Side-chain replacements in a nanobody against a GntR-family regulator

The target was a GntR-family transcriptional regulator from Alcanivoracaceae, possibly a single domain of it.

Target sequence: MMTLDDFEIHDISAFPVVRFFPASLPEGYALRWEEEMNALIAQPEPFVVLLGNAEVAQETHQDRKRRTLWLKRNRDALARACKGMVGVQPNAAKRLVMQTQSAALAGLFNVPLRIVASVEEAERLGRVFLSE

Starting nanobody sequence: EVQLVESGGGVVQPGRSLRLSCAASGFPISKISMHWVRQAPGKGLEWIGNIFSAGATKYNPSLKSLVTISRDDSTNTLYLQMNSLRAEDTAIYYCAKLHMRGGFPVINDPSNYWGKGTLVTVSS

Backbone model:
């Protein structure tokens, strides 16, 4: 059983608001990320994920592939457990691109996905998702 | 039973190097983030750095050029290499399993597990 002490990739200290900071992740992170996500979808309380600034300078192709495969494989379980995901991108041009990409992905995974300009905005929207 | 036992401390001259060890038992250190933290006399805890489960390391920016963290998964042992030691490096050095908040340690978390510490005295 995974405990609060065992999480290293996701910040669950404010559960059911789960924080994920892609820019701070080490190479090879996706194996551990997957274990933590499995624990999150296995427990009974709904949650939301806030993604910090989404640039992942150190993510390998293998990390990205593993993450993407896990999301496809666990689409239905994730949709039942996760009420939404909110990314933070302060740069307006990058945010517009990400919002376009996220709209397409939201249709594939049945989880609301939004990109906003600030952490404060993301926290507010995450709480809205939890109330729905 | 979880155990963390530090060793390798002692008295060392300024400018010298020292390697500390932390023998872990009851869990594989390769599966979690492991940390080094120190406490100088009369001071608070100062985080030195960690090694993530994947093997990447992260350091306190003020100490980055002076320390190296490594581990040996076959002996379940964590290491701290310290170079160019100074009098201000005199401290009790702790090996720790610290609560992580999105890749960052929370030093004062009540769930943290600490070794007993090993004293390093840098003295001319």
């Amino acid at each position: 059983m995974m405990t609060l002490d065992d999480f290293e990739i996701h910040d669950i200290s404010a559960f059911p608001v789960v924080r994920f900071f892609p820019a701070s992740l080490p190479e090879g992170y996706a194996l551990r990320w997957e274990e933590e996500m499995n624990a999150l979808i296995a427990q009974p309380e709904p949650f939301v994920v806030l993604l910090g600034n989404a640039e992942v300078a150190q993510e390998t192709h293998q990390d990205r592939k593993r993450r993407t495969l896990w999301l496809k494989r666990n689409r239905d379980a994730l949709a039942r457990a996760c009420k939404g995901m909110v990314g933070v991108q302060p740069n307006a041009a990058k945010r517009l691109v990400m919002q376009t990409q996220s709209a397409a992905l939201a249709g594939l995974f049945n989880v609301p996905l939004r990109i906003v300009a600030s952490v404060e905005e993301a926290e507010r929207l995450g709480r809205v998702f939890l109330s729905e | 039973e979880v155990q963390l036992v530090e060793s390798g401390g002692g008295v060392v001259q300024p400018g010298r190097s020292l390697r500390l060890s932390c023998a872990a038992s009851g869990f594989p250190i390769s599966k979690i983030s492991m940390h080094w933290v120190r406490q100088a006399p009369g001071k608070g805890l100062e985080w030195i750095g960690n090694i993530f489960s994947a093997g990447a390391t992260k350091y306190n920016p003020s100490l980055k050029s002076l320390v190296t963290i490594s581990r040996d998964d076959s002996t379940n042992t964590l290491y701290l290499q310290m170079n160019s030691l100074r009098a201000e490096d005199t401290a009790i050095y702790y090996c720790a399993k610290l609560h992580m908040r999105g890749g960052f340690p929370v030093i004062n978390d009540p769930s943290n597990y600490w070794g007993k510490g090993t004293l390093v005295t840098v003295s001319s």

Every structure and effect reported here was predicted by computation, not measured.

1. The first variant combined Ser53Thr in CDR2 with Met100Asp in CDR3. Ser53 had hydrogen-bonded to target Glu8, and Met100 had rested against the same residue. With the starting design as the baseline, the pair lowered predicted affinity. No reliable pose emerged, but an aspartate beside that glutamate would probably be repelled.

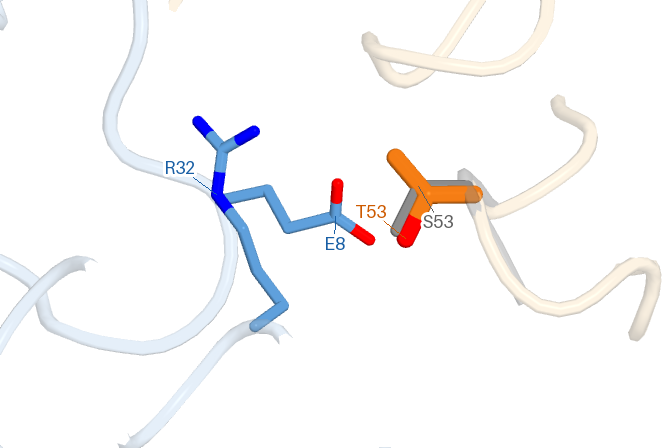
Ser53Thr overlaid on the earlier pose, with the old side chain gray, the new one orange, and target Glu8 and Arg32 blue. Only one of the repeated predictions is pictured each time, with dashes for its possible hydrogen bonds; the text goes by what most predictions agree on, which may be fewer bonds.

2. Phe52Tyr and Gly102Ala altered a ring lying against target Glu8 and Pro26 and a glycine grazing target residues 8 to 11, Phe21 and Ser24. When introduced into this binder, they impaired predicted binding. The complex could not be modelled with confidence; either site may have lacked room for added atoms.

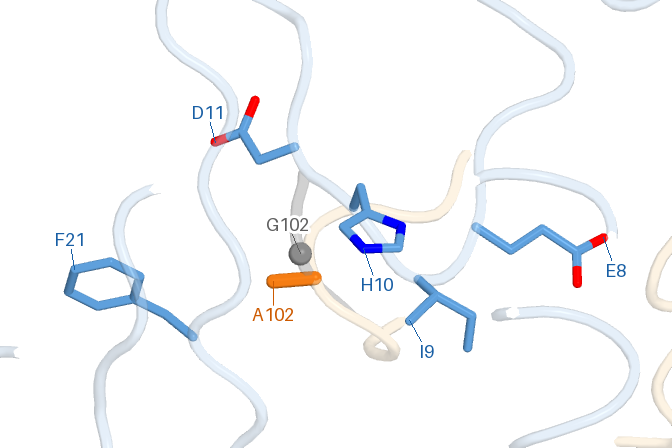
Gly102Ala with target Glu8, Ile9, His10, Asp11 and Phe21.

3. Phe52Glu came with Ala54Tyr and Ser111Asn. Phe52 had lain against target Glu8 and Pro26, Ala54 had brushed target Gly28, and Ser111 had made no lasting contact. Relative to the running best, modelled binding deteriorated. The pose was uncertain, but trading a ring for a carboxylate near Glu8 plausibly cost packing and added repulsion.

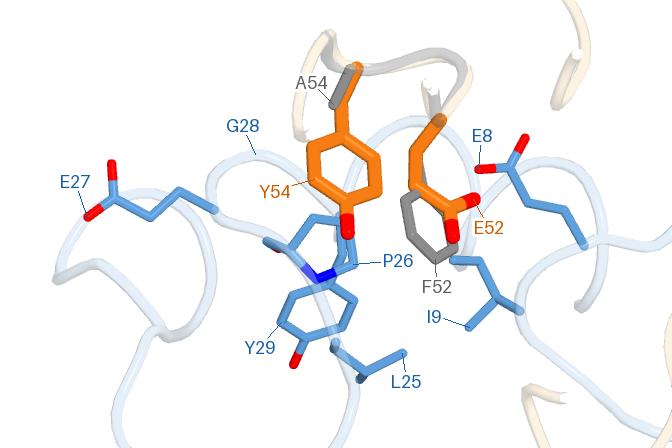
Ala54Tyr and Phe52Glu on the earlier pose, near target Glu8, Pro26 and Gly28.

4. Ile32His in CDR1 was paired with Gly103Ile. Ile32 had only skimmed target Glu8, whereas Gly103 had formed a backbone-to-backbone hydrogen bond with it. The replacements raised predicted affinity, and this variant became the running best. His32 hydrogen-bonded to target Asp6, and Ile103 nestled against target Ile9 and Ser24. These gains apparently outweighed the loss of the bonds from binder positions 33 and 103 to Glu8.

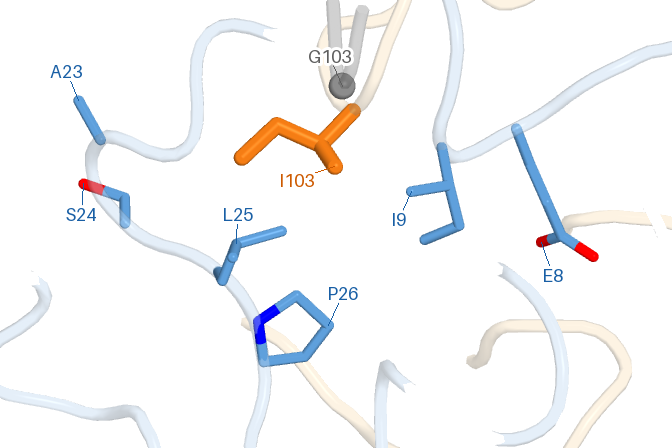
Gly103Ile with target Glu8, Ile9, Ser24 and Leu25.

5. Ala56Tyr and Arg101Leu replaced an alanine set against target Pro26 and an arginine lying along target Asp11 and Ser13. In this binder, they severely impaired computed binding. No dependable pose was found. Tyrosine may have crowded the proline, and leucine offered the aspartate no complementary charge.

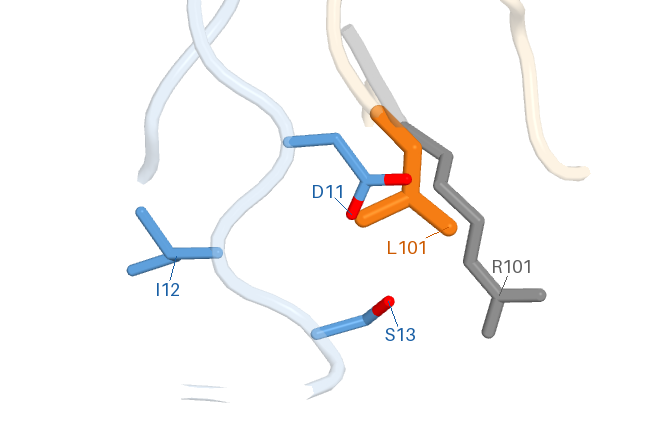
Arg101Leu on the earlier pose, with target Asp11, Ile12 and Ser13.

6. Lys31Gln, His32Arg and Gly102Tyr came together. Lys31 had grazed target Asp6 and Arg32, His32 had bonded to that aspartate, and Gly102 had skirted target residues 7 to 11. Relative to the running best, predicted binding deteriorated sharply. The binder could not be placed reliably, perhaps because a large ring at position 102 obstructed the close approach of CDR3.

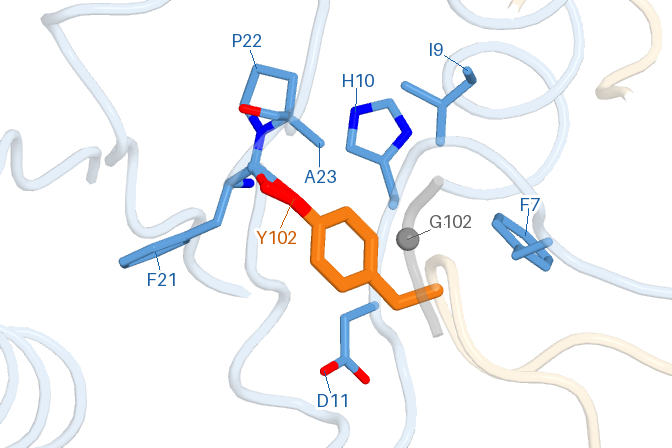
Gly102Tyr with target Phe7, Ile9, His10, Asp11 and Phe21.

7. This variant carried Ser53Ile, Ala54Val and Arg101Gly. Ser53 had hydrogen-bonded to target Glu8 and Arg32, Ala54 had brushed target helix residues Leu31 and Arg32, and Arg101 had contacted target Asp11 and Ser13. With the running best as the baseline, the three greatly lowered predicted affinity. The geometry was unresolved, but losing both the serine hydroxyl and the arginine side chain was a likely cause.

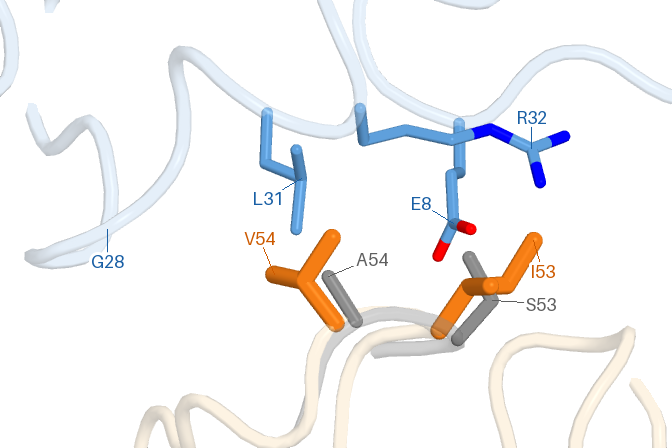
Ser53Ile and Ala54Val on the earlier pose, with target Glu8, Gly28, Leu31 and Arg32.

8. Ala56His and Arg101His changed the residues meeting target Pro26 and target Asp11 and Ser13, respectively. When introduced together, they strongly impaired modelled binding and left the pose in doubt. Histidine was possibly too bulky for the first site, and too short and weakly charged for the second.

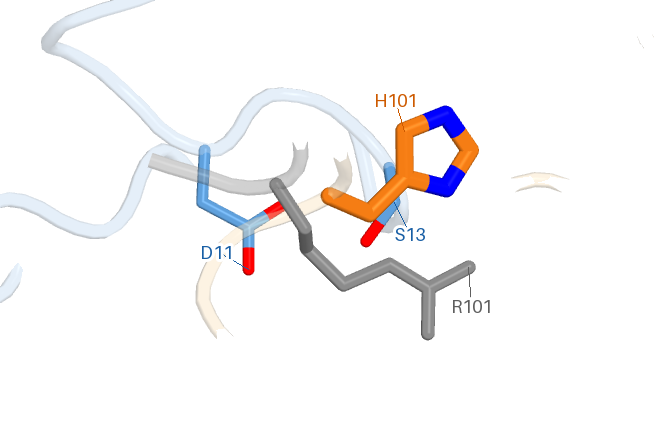
Arg101His on the earlier pose, with target Asp11 and Ser13.

9. Arg101Gln and Gly102Pro altered neighbours that had run along the target loop from Phe7 to Ser13. Relative to the running best, computed binding deteriorated steeply. No trustworthy complex resulted. Proline may have forbidden a backbone shape open to glycine, while glutamine removed a positive charge near target Asp11.

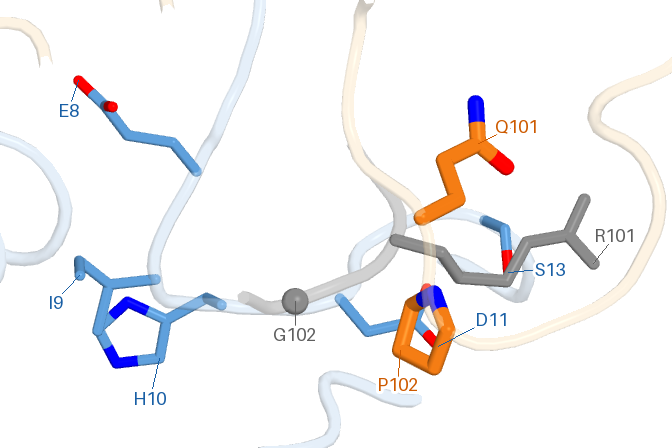
Gly102Pro and Arg101Gln on the earlier pose, with target Glu8 to Asp11 and Ser13.

10. Thr57Lys and His99Lys replaced a threonine lightly touching target Pro26 and a histidine without a regular partner. Against the running best, they raised predicted affinity, and both were carried forward. Neither lysine made a new contact, although binder Phe52 now also reached target Ile9. The contacts did not clearly explain the gain; extra positive charge may have suited this acidic surface.

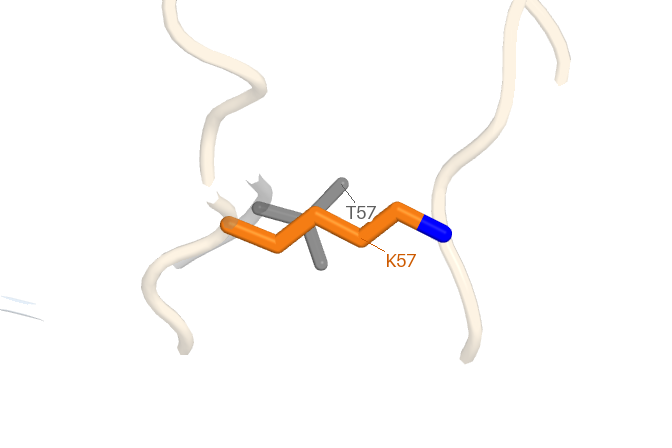
Thr57Lys, with no target residue close enough to be drawn.

11. His32Tyr and Ala56Tyr replaced the histidine bonded to target Asp6 and the alanine now seated against target Pro26 and Gly28. In this binder, they severely impaired predicted binding. No clear pose emerged, but a tyrosine probably could not fit where the alanine methyl had met the target loop.

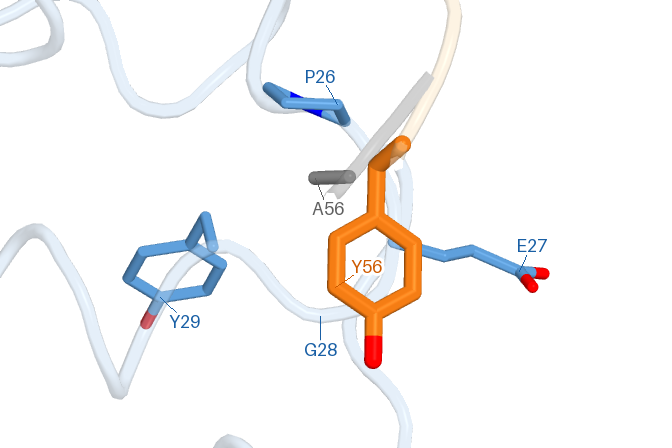
Ala56Tyr with target Pro26, Glu27, Gly28 and Tyr29.

12. Asn108Asp and Asn112Ser changed CDR3 residues with no persistent target contact. Relative to the running best, modelled binding deteriorated. The new residues also stayed clear of the target, while binder Met100 settled against target Glu8. These contacts left the decline unexplained, though added negative charge or altered loop shape might have contributed.

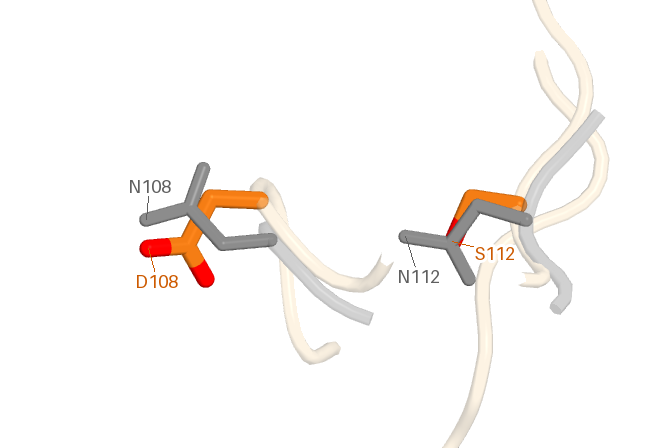
Asn108Asp and Asn112Ser, with no target residue near enough to show.

13. Arg101Leu was combined with Gly102Gln. The arginine had lain against target Asp11 and Ser13, and the glycine had skimmed target residues 8 to 11. With the running best as the baseline, the pair greatly lowered expected affinity. The placement was unreliable; lost arginine contacts, crowding at position 102, or both could have been responsible.

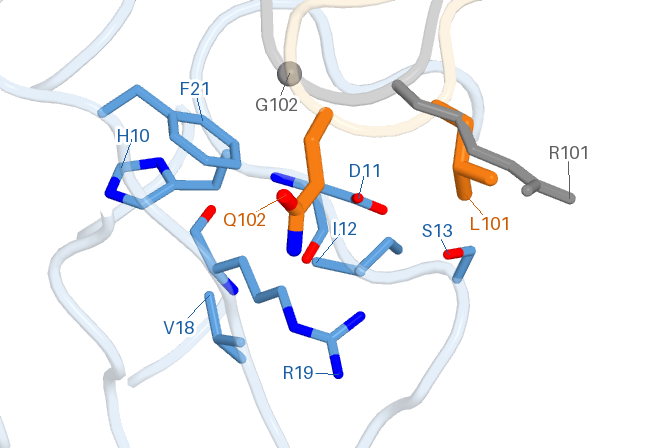
Gly102Gln and Arg101Leu on the earlier pose, near target His10, Asp11, Ser13 and Phe21.

14. Lys31Ser, His32Tyr and Ile103Gly were made together. Lys31 had brushed target Glu8, His32 had bonded to target Asp6, and Ile103 had pressed against target Ile9, Ser24 and Leu25. When introduced into this binder, they improved predicted binding, giving a new running best. Ser31 made no lasting contact, Tyr32 only grazed target Asp6 and Glu8, and binder Phe104 lost its packing with target Phe21. However, Gly103 regained its backbone bond to target Glu8, binder Ser33 and Met100 also engaged that residue, and binder Lys58 bonded to the backbone of target Ser24. This network probably repaid the lost contacts. The tolerance of Tyr32 here also pointed to Ala56Tyr as the likelier problem in variant 11.

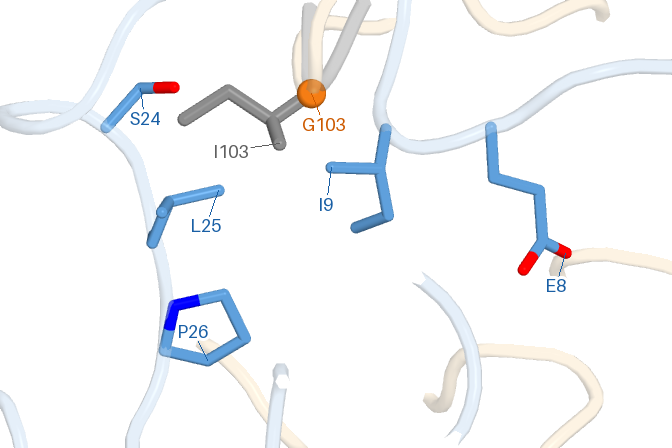
Ile103Gly with target Glu8, Ile9, Ser24, Leu25 and Pro26.

15. Gly102Arg and Gly103Ile replaced one glycine skirting target residues 8 to 11, Phe21 and Ser24, and another bonded to the backbone of target Glu8. Relative to the running best, computed binding deteriorated drastically, and no convincing pose remained. Since Ile103 had been accommodated earlier, bulk at position 102 was the more probable cause.

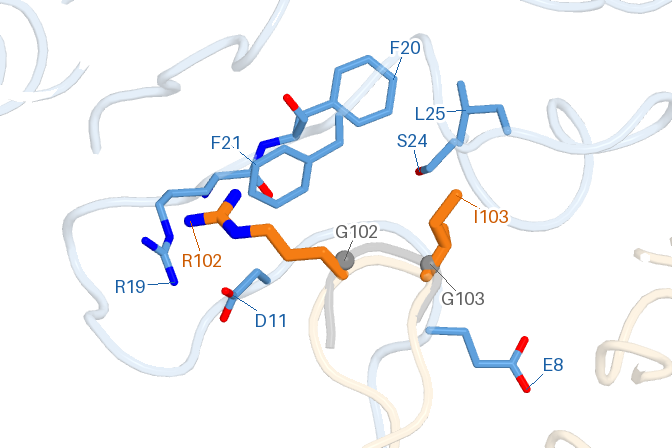
Gly102Arg and Gly103Ile on the earlier pose, near target Glu8, Asp11, Phe21 and Ser24.

16. Ala56Tyr was joined by Lys57Thr and Lys99Arg. Ala56 had sat against target Pro26 and Gly28, Lys57 had grazed that proline, and Lys99 had by now formed a salt bridge with target Asp6. Against the running best, the replacements greatly lowered predicted affinity. The pose was indeterminate. Crowding by Tyr56 would fit the earlier results, although losing either lysine may also have mattered.

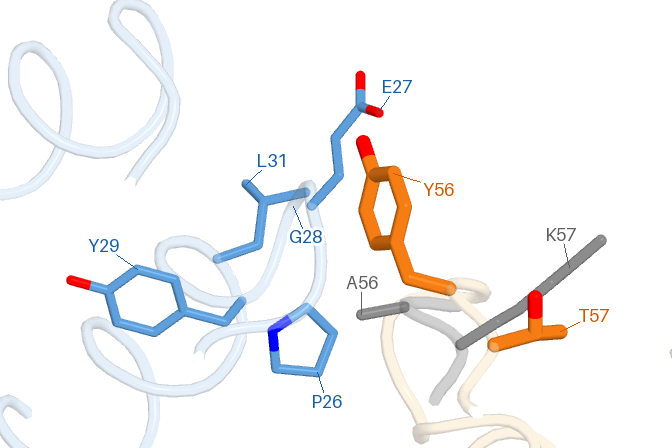
Ala56Tyr and Lys57Thr with target Pro26 to Tyr29 and Leu31.

The best design overall was variant 14, which differed from the start by Lys31Ser, Ile32Tyr, Thr57Lys and His99Lys. Its predicted binding was far better than that of the starting design, and its interface was modelled with moderate confidence.

Final sequence: EVQLVESGGGVVQPGRSLRLSCAASGFPISSYSMHWVRQAPGKGLEWIGNIFSAGAKKYNPSLKSLVTISRDDSTNTLYLQMNSLRAEDTAIYYCAKLKMRGGFPVINDPSNYWGKGTLVTVSS

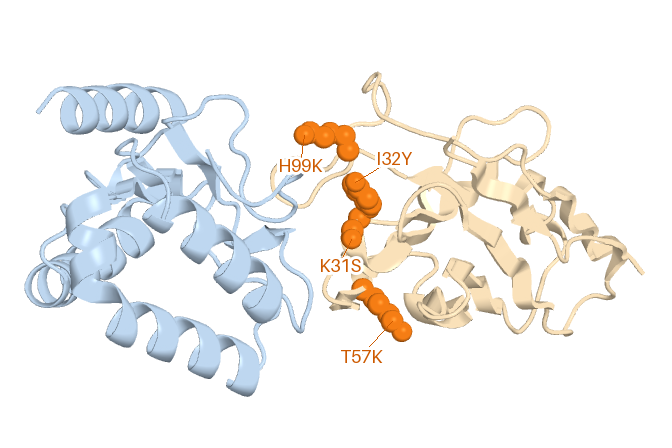
The final complex, with the target pale blue, the binder pale orange, and side chains that differ from the start as orange spheres.

The predictions favored a binder that surrounded target Glu8, with hydrogen bonds from Ser33, Ser53 and the Gly103 backbone, and nonpolar packing from Phe52 and Met100. In CDR2, they favored an aromatic ring at 52 against target Ile9 and Pro26, a small hydroxyl at 53 that also reached target Arg32, and alanines at 54 and 56 against target Arg32 and the Pro26 to Gly28 loop. Basic residues suited the acidic patch, with Lys99 at target Asp6 and Arg101 along target Asp11 and Ser13, while binder Lys58 and Phe104 held target Ser24. Binder position 102 fared best as glycine, whereas 103 accepted glycine or isoleucine in different settings.

Because no replacement was tested alone, these preferences remained inferences. The predictions argued against enlarging binder Ala56 or Gly102, giving up Arg101, placing branched side chains at 53, or adding acidic residues to a binder facing this already acidic site.